Biochemist: What are we starting from, and how does it sit?

The target, an EthD domain-containing protein from Pseudomonadota: MSVSYFIRYEGEPEDAERFFSHYRTQHAAIMRQYPGIRACKLHHPVPWNDPVNVNKDRVLVLAELVFDDIDALNGALNAEIRMMSREDFLNFPKIIDGKISHLAVETETVF

The starting minibinder, 89 residues long: LKSGDFKMKLSVSEDKEGYKILTIEVKAKSHEAKIEVQRELFEIQKNANIKADVLKSEETRDSFTTILRLTEKDYEKLVKLIKEKLLAN

A model of the two together, with the target as the first chain:
């Protein structure tokens, strides 16, 4: 069962173009070196209509790092290259009211 | 990284299975200092072979909160090393 590491970014970047350009290039180059990583996906929020749910989070982007299993994810998160990706955040533009949260999940396809 | 560059609060509870639930809250003077605290915590856990389940991980530019689930043995070792390497007077 595949495992994903979700990184949830909230807030307003001072320079959104530079944020995503850096992410797609320099930051991605670091993450490609994660042992066992299969994919890095950026999920950009879109407007939608939902008459039931009226509260919406201020998500800037939801990133997903894909691995084959929990052992692969743990190996990557404990590798030196992971701290290099963390330290690369010094090169990102500032995010106003920025918040980052993390979640590891096992993916089950129900249908 | 110096102890004056950040403040850290450690709090602990216990889950129903007897594991220690350690909350680490950090507020740093700068983005760089926050990342340096994260590097030090990474090194402490790696060098001491501490394996923790992460229950929560949130951060801002100059702060972070991590909630860890640990055996009592690893909890005692982690807190001791944090006090020695990051909070020493």
């Amino acid at each position: 069962m595949s495992v994903s590491y979700f990184i949830r970014y909230e807030g307003e970047p001072e320079d959104a173009e530079r944020f995503f350009s850096h992410y797609r290039t320099q930051h991605a180059a670091i993450m490609r070196q994660y042992p066992g990583i299969r994919a890095c996906k950026l999920h950009h929020p879109v407007p939608w209509n939902d008459p039931v749910n009226v509260n919406k989070d201020r998500v800037l982007v939801l990133a997903e790092l894909v691995f084959d299993d929990i052992d692969a994810l743990n190996g990557a998160l404990n590798a030196e290259i992971r701290m290099m990706s963390r330290e690369d955040f010094l090169n990102f533009p500032k995010i106003i009211d920025g918040k980052i949260s993390h979640l590891a999940v096992e993916t089950e396809t129900v249908f | 990284l110096k102890s004056g560059d950040f403040k850290m609060k450690l709090s602990v509870s216990e889950d129903k299975e007897g594991y220690k639930i350690l909350t680490i809250e950090v507020k740093a003077k700068s983005h760089e200092a926050k990342i340096e605290v994260q590097r030090e915590l990474f090194e402490i856990q790696k060098n001491a072979n501490i394996k923790a389940d992460v229950l929560k991980s949130e951060e801002t530019r100059d702060s972070f909160t991590t909630i860890l689930r640990l055996t009592e043995k690893d909890y005692e070792k982690l807190v001791k090393l944090i006090k020695e390497k990051l909070l020493a007077n």

Structural biologist: All structures and outcomes here come from comparing computed predictions, not from measurement. The binder's first helix lies across target N78, E80, M83, E87, F89 and L90. Its third strand pairs with the backbone of target I100 and H102, and binder E59 forms a salt bridge with target R86. Each mutant is made from, and compared with, the best design so far, the template.

Biochemist: What does R39L+S57N+R61E do?

Structural biologist: Binder R39 bridges to target E80 and E87 and rests on M83, S57 hydrogen-bonds to target H102, and R61 touches target K94. Predicted affinity falls sharply, with no reliable placement of the binder. Any of the three edits could be responsible.

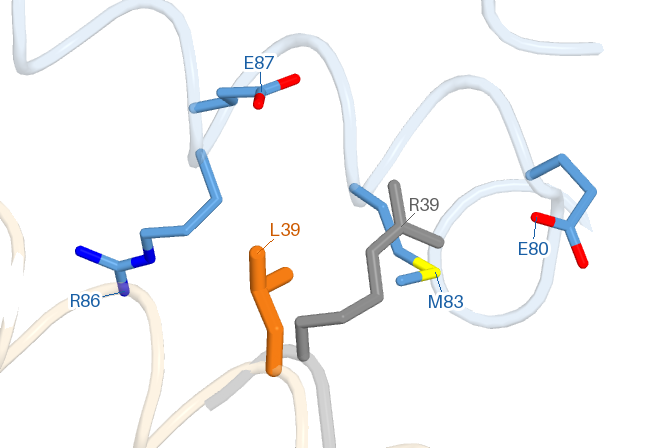
R39L, with the old side chain gray, the new one orange, and target E80, M83, R86 and E87 blue. In every panel, a dashed line is a polar contact in that particular model; only those that persist from model to model count as bonds in the text.

Biochemist: And R39N alone?

Structural biologist: This replaces the same helix arginine between the target's two glutamates. Predicted binding is greatly reduced, again without a dependable pose. A short, neutral asparagine probably cannot replace those salt bridges.

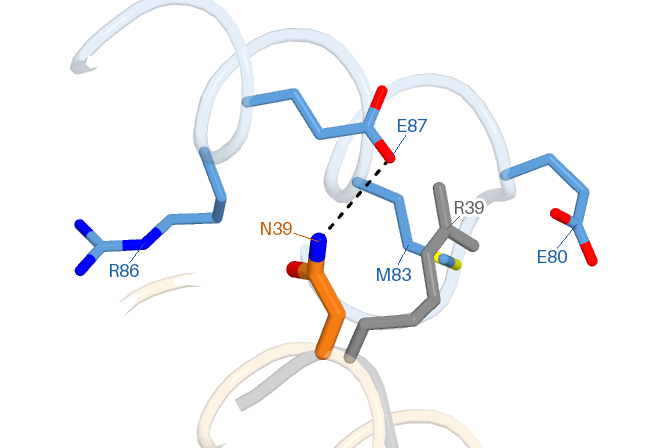
R39N beside target E80, M83, R86 and E87.

Biochemist: What about F42H?

Structural biologist: Binder F42, one turn along, lies against target N78 and M83. The modelled interface deteriorates. Histidine keeps M83 and hydrogen-bonds to the target's L77 backbone, but binder R39 loses its salt bridges and K46 its hydrogen bond. The phenyl ring may seat the helix for its neighbours.

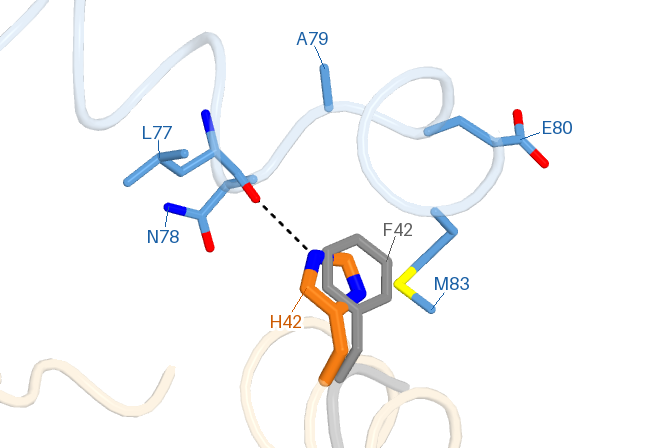
F42H among target L77, N78, A79, E80 and M83.

Biochemist: How does E32D+E58L fare?

Structural biologist: Helix residue E32 touches target L90, while strand residue E58 pairs with target K99 and contacts S101. By the model, this mutant is far less likely to bind. Its placement is uncertain, so contacts cannot apportion the blame.

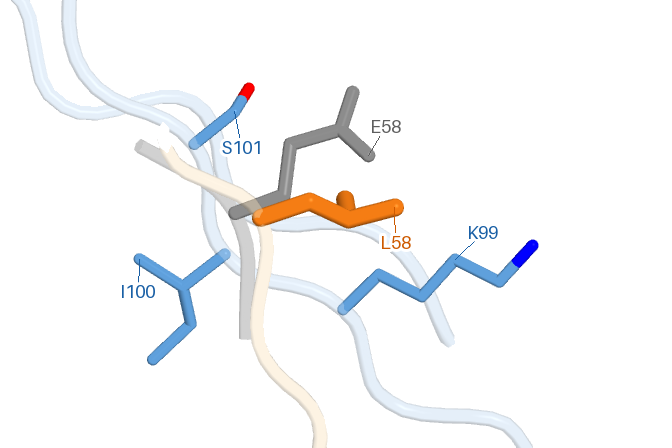
E58L near target K99, I100 and S101.

Biochemist: And E32Y+K46Q+D53N?

Structural biologist: Binder E32 meets target L90, K46 bonds to the target's N78 backbone, and D53 has no stable contact. Predicted binding is improved, and this becomes the template. Y32 stays on L90, Q46 hydrogen-bonds to and rests against N78, and N53 remains unengaged. Tyrosine may cover the leucine better, and glutamine may suit the asparagine, but neither edit is isolated.

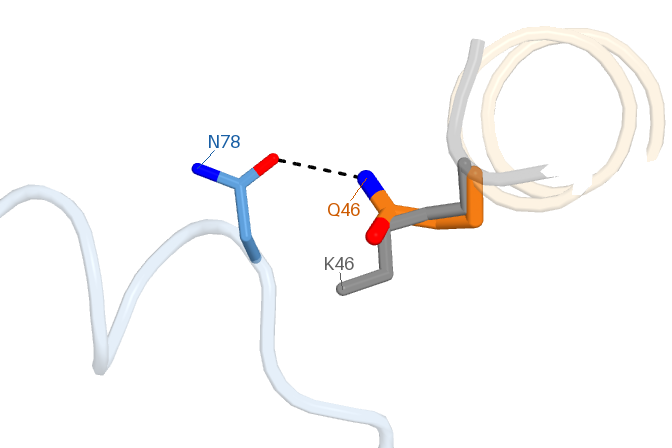
K46Q beside target N78.

Biochemist: What does K51Y change?

Structural biologist: Binder K51 sits in a loop without a lasting target partner. Predicted binding is essentially unchanged, so the template stays. Tyrosine only grazes target N74, probably too lightly to matter.

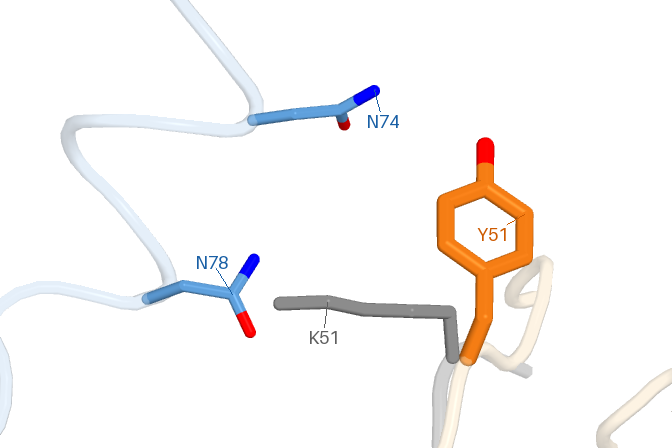
K51Y near target N74 and N78.

Biochemist: What about H31Q+S57A?

Structural biologist: Helix residue H31 lies on target F89 and L90, and S57 holds target H102 through backbone and side chain. Predicted affinity rises, and both edits join the template. Q31 keeps L90 and hydrogen-bonds to the F89 backbone, while A57 retains the strand pairing. The serine hydroxyl seems dispensable, though either edit could supply the gain.

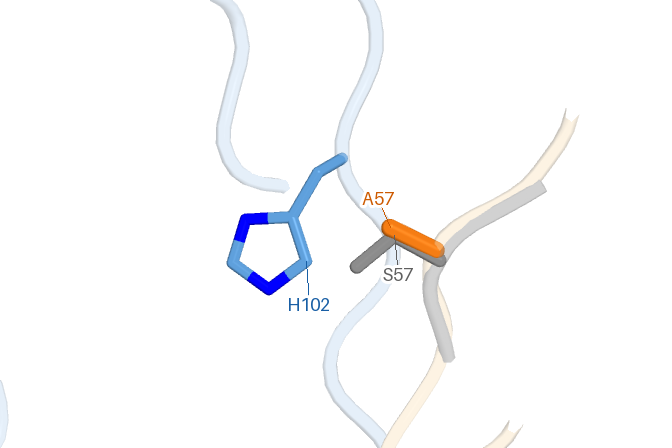
S57A beside target H102.

Biochemist: And A33I+Q38E+N47S?

Structural biologist: All lie in the binder's first helix, where Q38 brushes target M83 and R86, and the others lack steady contacts. The modelled interface deteriorates badly. E38 gains a salt bridge to R86, but binder E59 loses its bond to target H102, E58 its packing against target K99, and Q46 switches to the target's N78 backbone. The binder may shift, though which edit would cause that is unclear.

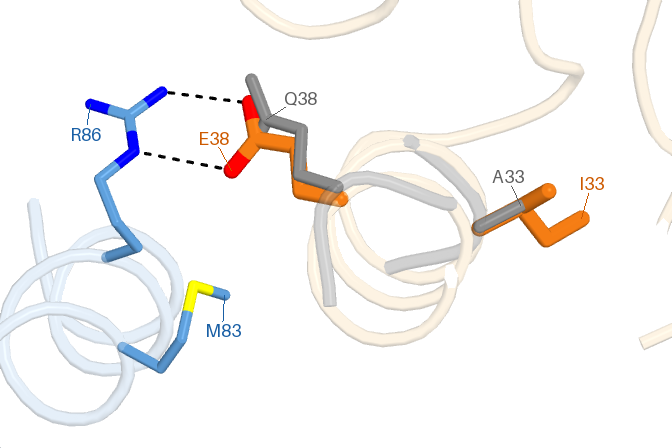
Q38E and A33I with target M83 and R86.

Biochemist: How does R61W do?

Structural biologist: The binder's loop arginine leans on target K94 despite their like charges. Predicted binding is reduced. Tryptophan still touches K94 and removes the repulsion, so the contacts don't explain the loss.

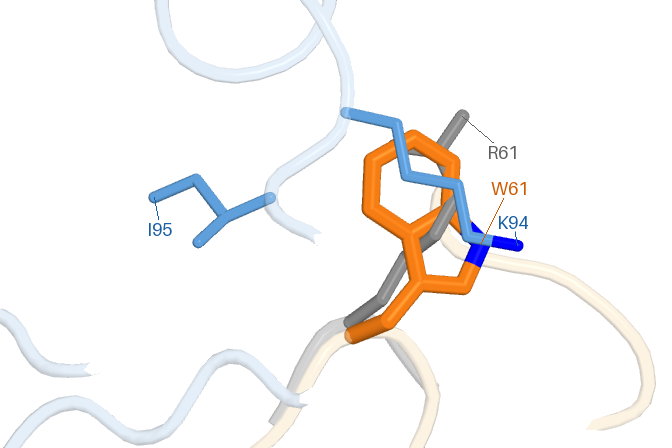
R61W near target K94 and I95.

Biochemist: And Q46N?

Structural biologist: Binder Q46 touches and hydrogen-bonds to target N78. Predicted affinity holds about level, and the template keeps glutamine. Asparagine bonds to the N78 backbone instead, apparently a fair exchange.

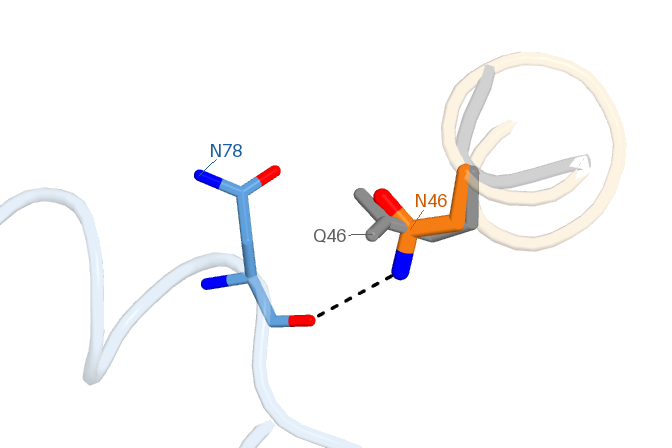
Q46N beside target N78.

Biochemist: What happens with E59G?

Structural biologist: Binder E59 bridges to target R86, pairs with the backbone of I100 while lying against it, and hydrogen-bonds to H102. Predicted affinity falls steeply, leaving no trustworthy pose. Glycine removes the side chain and probably loosens the strand.

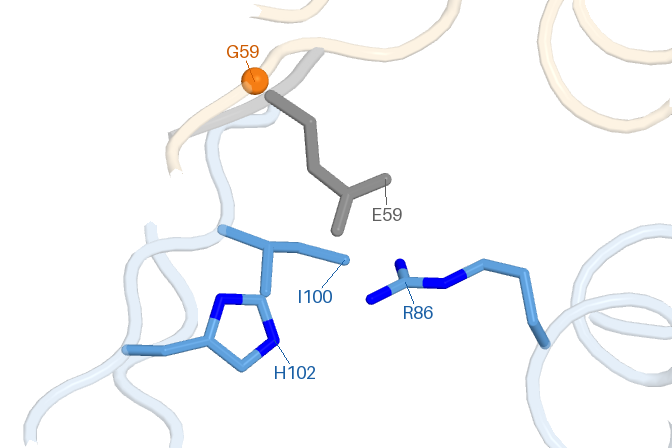
E59G with target R86, I100 and H102.

Biochemist: And E59P?

Structural biologist: The same links to target R86, I100 and H102 are at stake. This mutant is much less likely to bind, by the model, and cannot be placed confidently. Proline lacks both the charge and a backbone NH, which plausibly spoils strand pairing too.

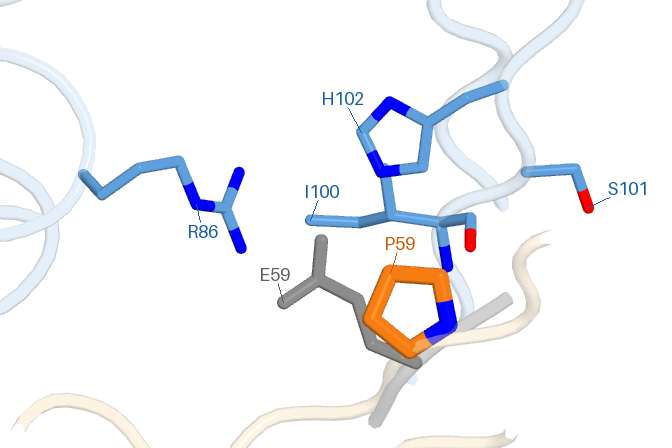
E59P laid onto the earlier design's pose, with target R86, I100, S101 and H102.

Biochemist: What does F42I do?

Structural biologist: In this template F42 covers target N78, A79 and M83. Predicted binding is strongly reduced. Isoleucine reaches only M83, and binder R39 loses its bridge to target E80. Hydrophobicity alone seems insufficient without the ring's breadth.

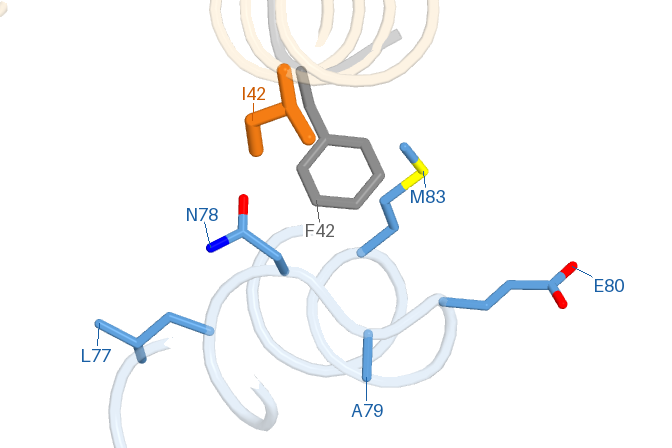
F42I among target L77, N78, A79, E80 and M83.

Biochemist: How about Q31V+Q46N?

Structural biologist: Binder Q31 bonds to the target's F89 backbone, and Q46 to target N78. Predicted affinity drops a long way, and no convincing pose emerges. Since Q46N alone is neutral, suspicion falls on valine, whose side chain cannot hydrogen-bond and suits helices less well.

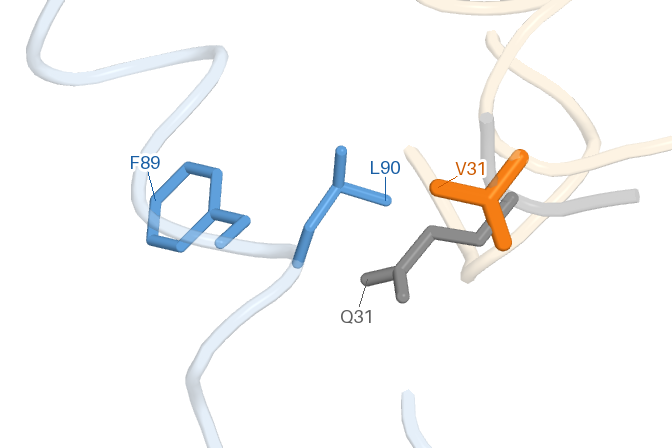
Q31V beside target F89 and L90.

Biochemist: And Q38E by itself?

Structural biologist: Binder Q38 only skims target M83 and R86. The modelled interface improves, making this the template. E38 forms a salt bridge with R86, which apparently outweighs lost packing by binder I35 and E58. That suggests the earlier triple mutant suffers from A33I, N47S or the combination.

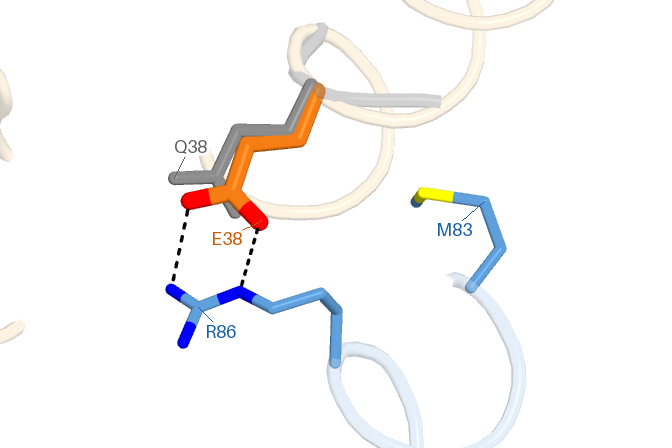
Q38E with target M83 and R86.

Biochemist: What about R39Y+E58T+R61K?

Structural biologist: Binder R39 pairs with target E80 and E87, E58 with target K99, and R61 touches target K94. Predicted binding is greatly reduced. Y39 rests on target M83 and T58 on K99 and S101, while K61 has no steady partner. Losing the salt bridges is a likely cause.

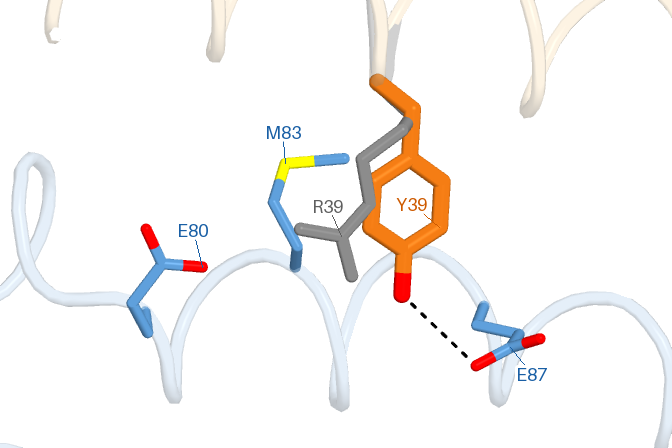
R39Y with target E80, M83 and E87.

Biochemist: And Q46R+A57L+E58R?

Structural biologist: These binder residues engage target N78, H102 and K99, respectively. The modelled interface deteriorates severely. R46 trades N78 for a salt bridge to target E80, L57 keeps the backbone pairing, and R58 hardly reaches target I100 and S101. Reversing the charge beside K99 may hurt, but that edit isn't isolated.

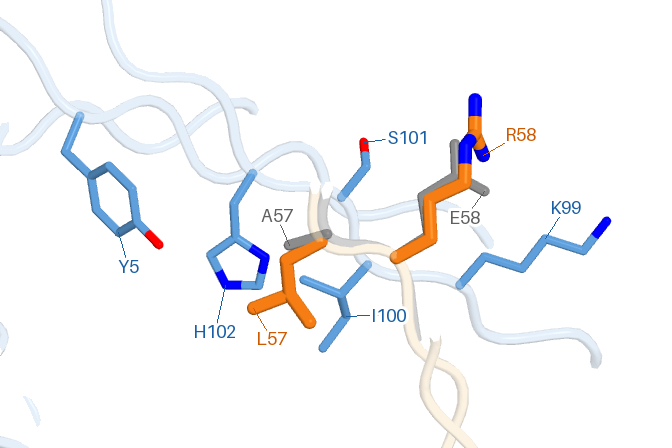
A57L and E58R with target Y5, K99, I100, S101 and H102.

Biochemist: How does F42N+E59H fare?

Structural biologist: Binder F42 spans target N78, A79 and M83, and E59 links target R86, I100 and H102. Predicted affinity falls heavily. N42 retains only M83, and binder R39 loses target E80. H59 preserves strand pairing but offers R86 a hydrogen bond instead of a salt bridge. Both edits plausibly cost more than the added strand contacts repay.

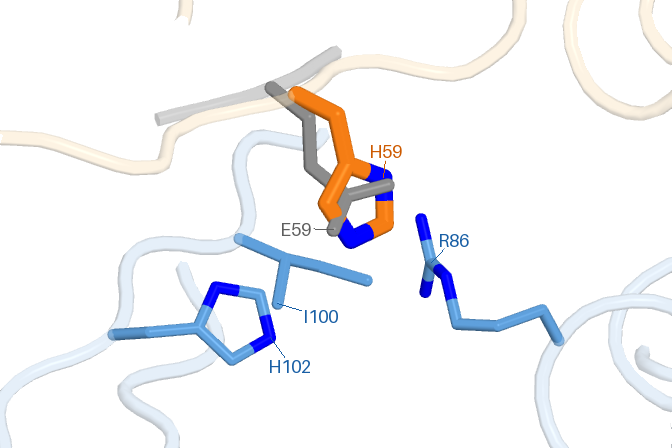
E59H with target R86, I100 and H102.

Biochemist: And R39E+R61Q?

Structural biologist: Binder R39 bridges target E80 and E87, and R61 rests on target K94. The mutant is less likely to bind, by the model. E39 contacts target M83 and E87, putting like charges together, and Q61 scarcely meets K94. Lost charge pairing probably hurts, perhaps cushioned by new packing from binder I35 and F42.

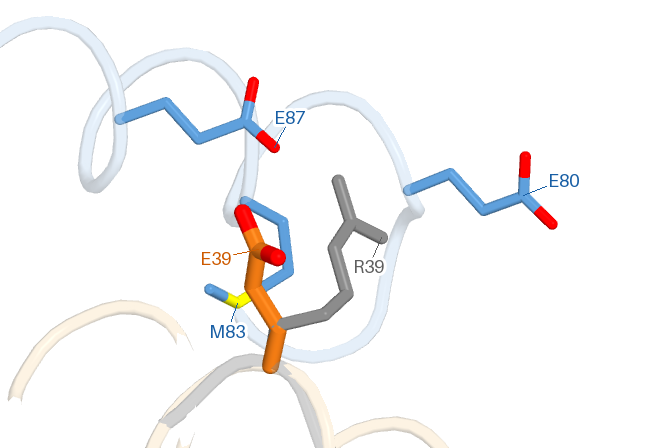
R39E with target E80, M83 and E87.

Biochemist: Which design comes out best, and what does this target want?

Structural biologist: The best carries H31Q+E32Y+Q38E+K46Q+D53N+S57A, with a confidently modelled interface and predicted binding far better than at the start.

Its sequence: LKSGDFKMKLSVSEDKEGYKILTIEVKAKSQYAKIEVERELFEIQQNANIKANVLKAEETRDSFTTILRLTEKDYEKLVKLIKEKLLAN

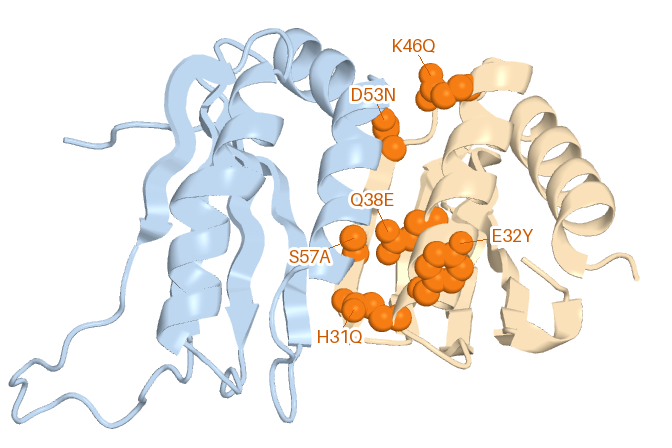
The final complex, target pale blue and binder pale orange, with side chains that differ from the start as orange spheres.

Structural biologist: The predictions favor a helix and a paired strand with charges complementary to the target's: binder R39 between target E80 and E87, binder E38 and E59 at target R86, and probably binder E58 at target K99. They favor phenylalanine at binder position 42, over target N78, A79 and M83, and an amide of either length at 46, facing target N78.

Binder Q31, Y32 and I35 cover target L90, with Q31 also bonding to the F89 backbone, and alanine suffices at binder position 57. These preferences are less certain, since the gains come from combined edits and I35 is never varied. Binder R61 is best kept, for unclear reasons.

The predictions argue against removing or reversing the paired charges, shrinking F42, putting valine at 31, or placing glycine or proline at 59.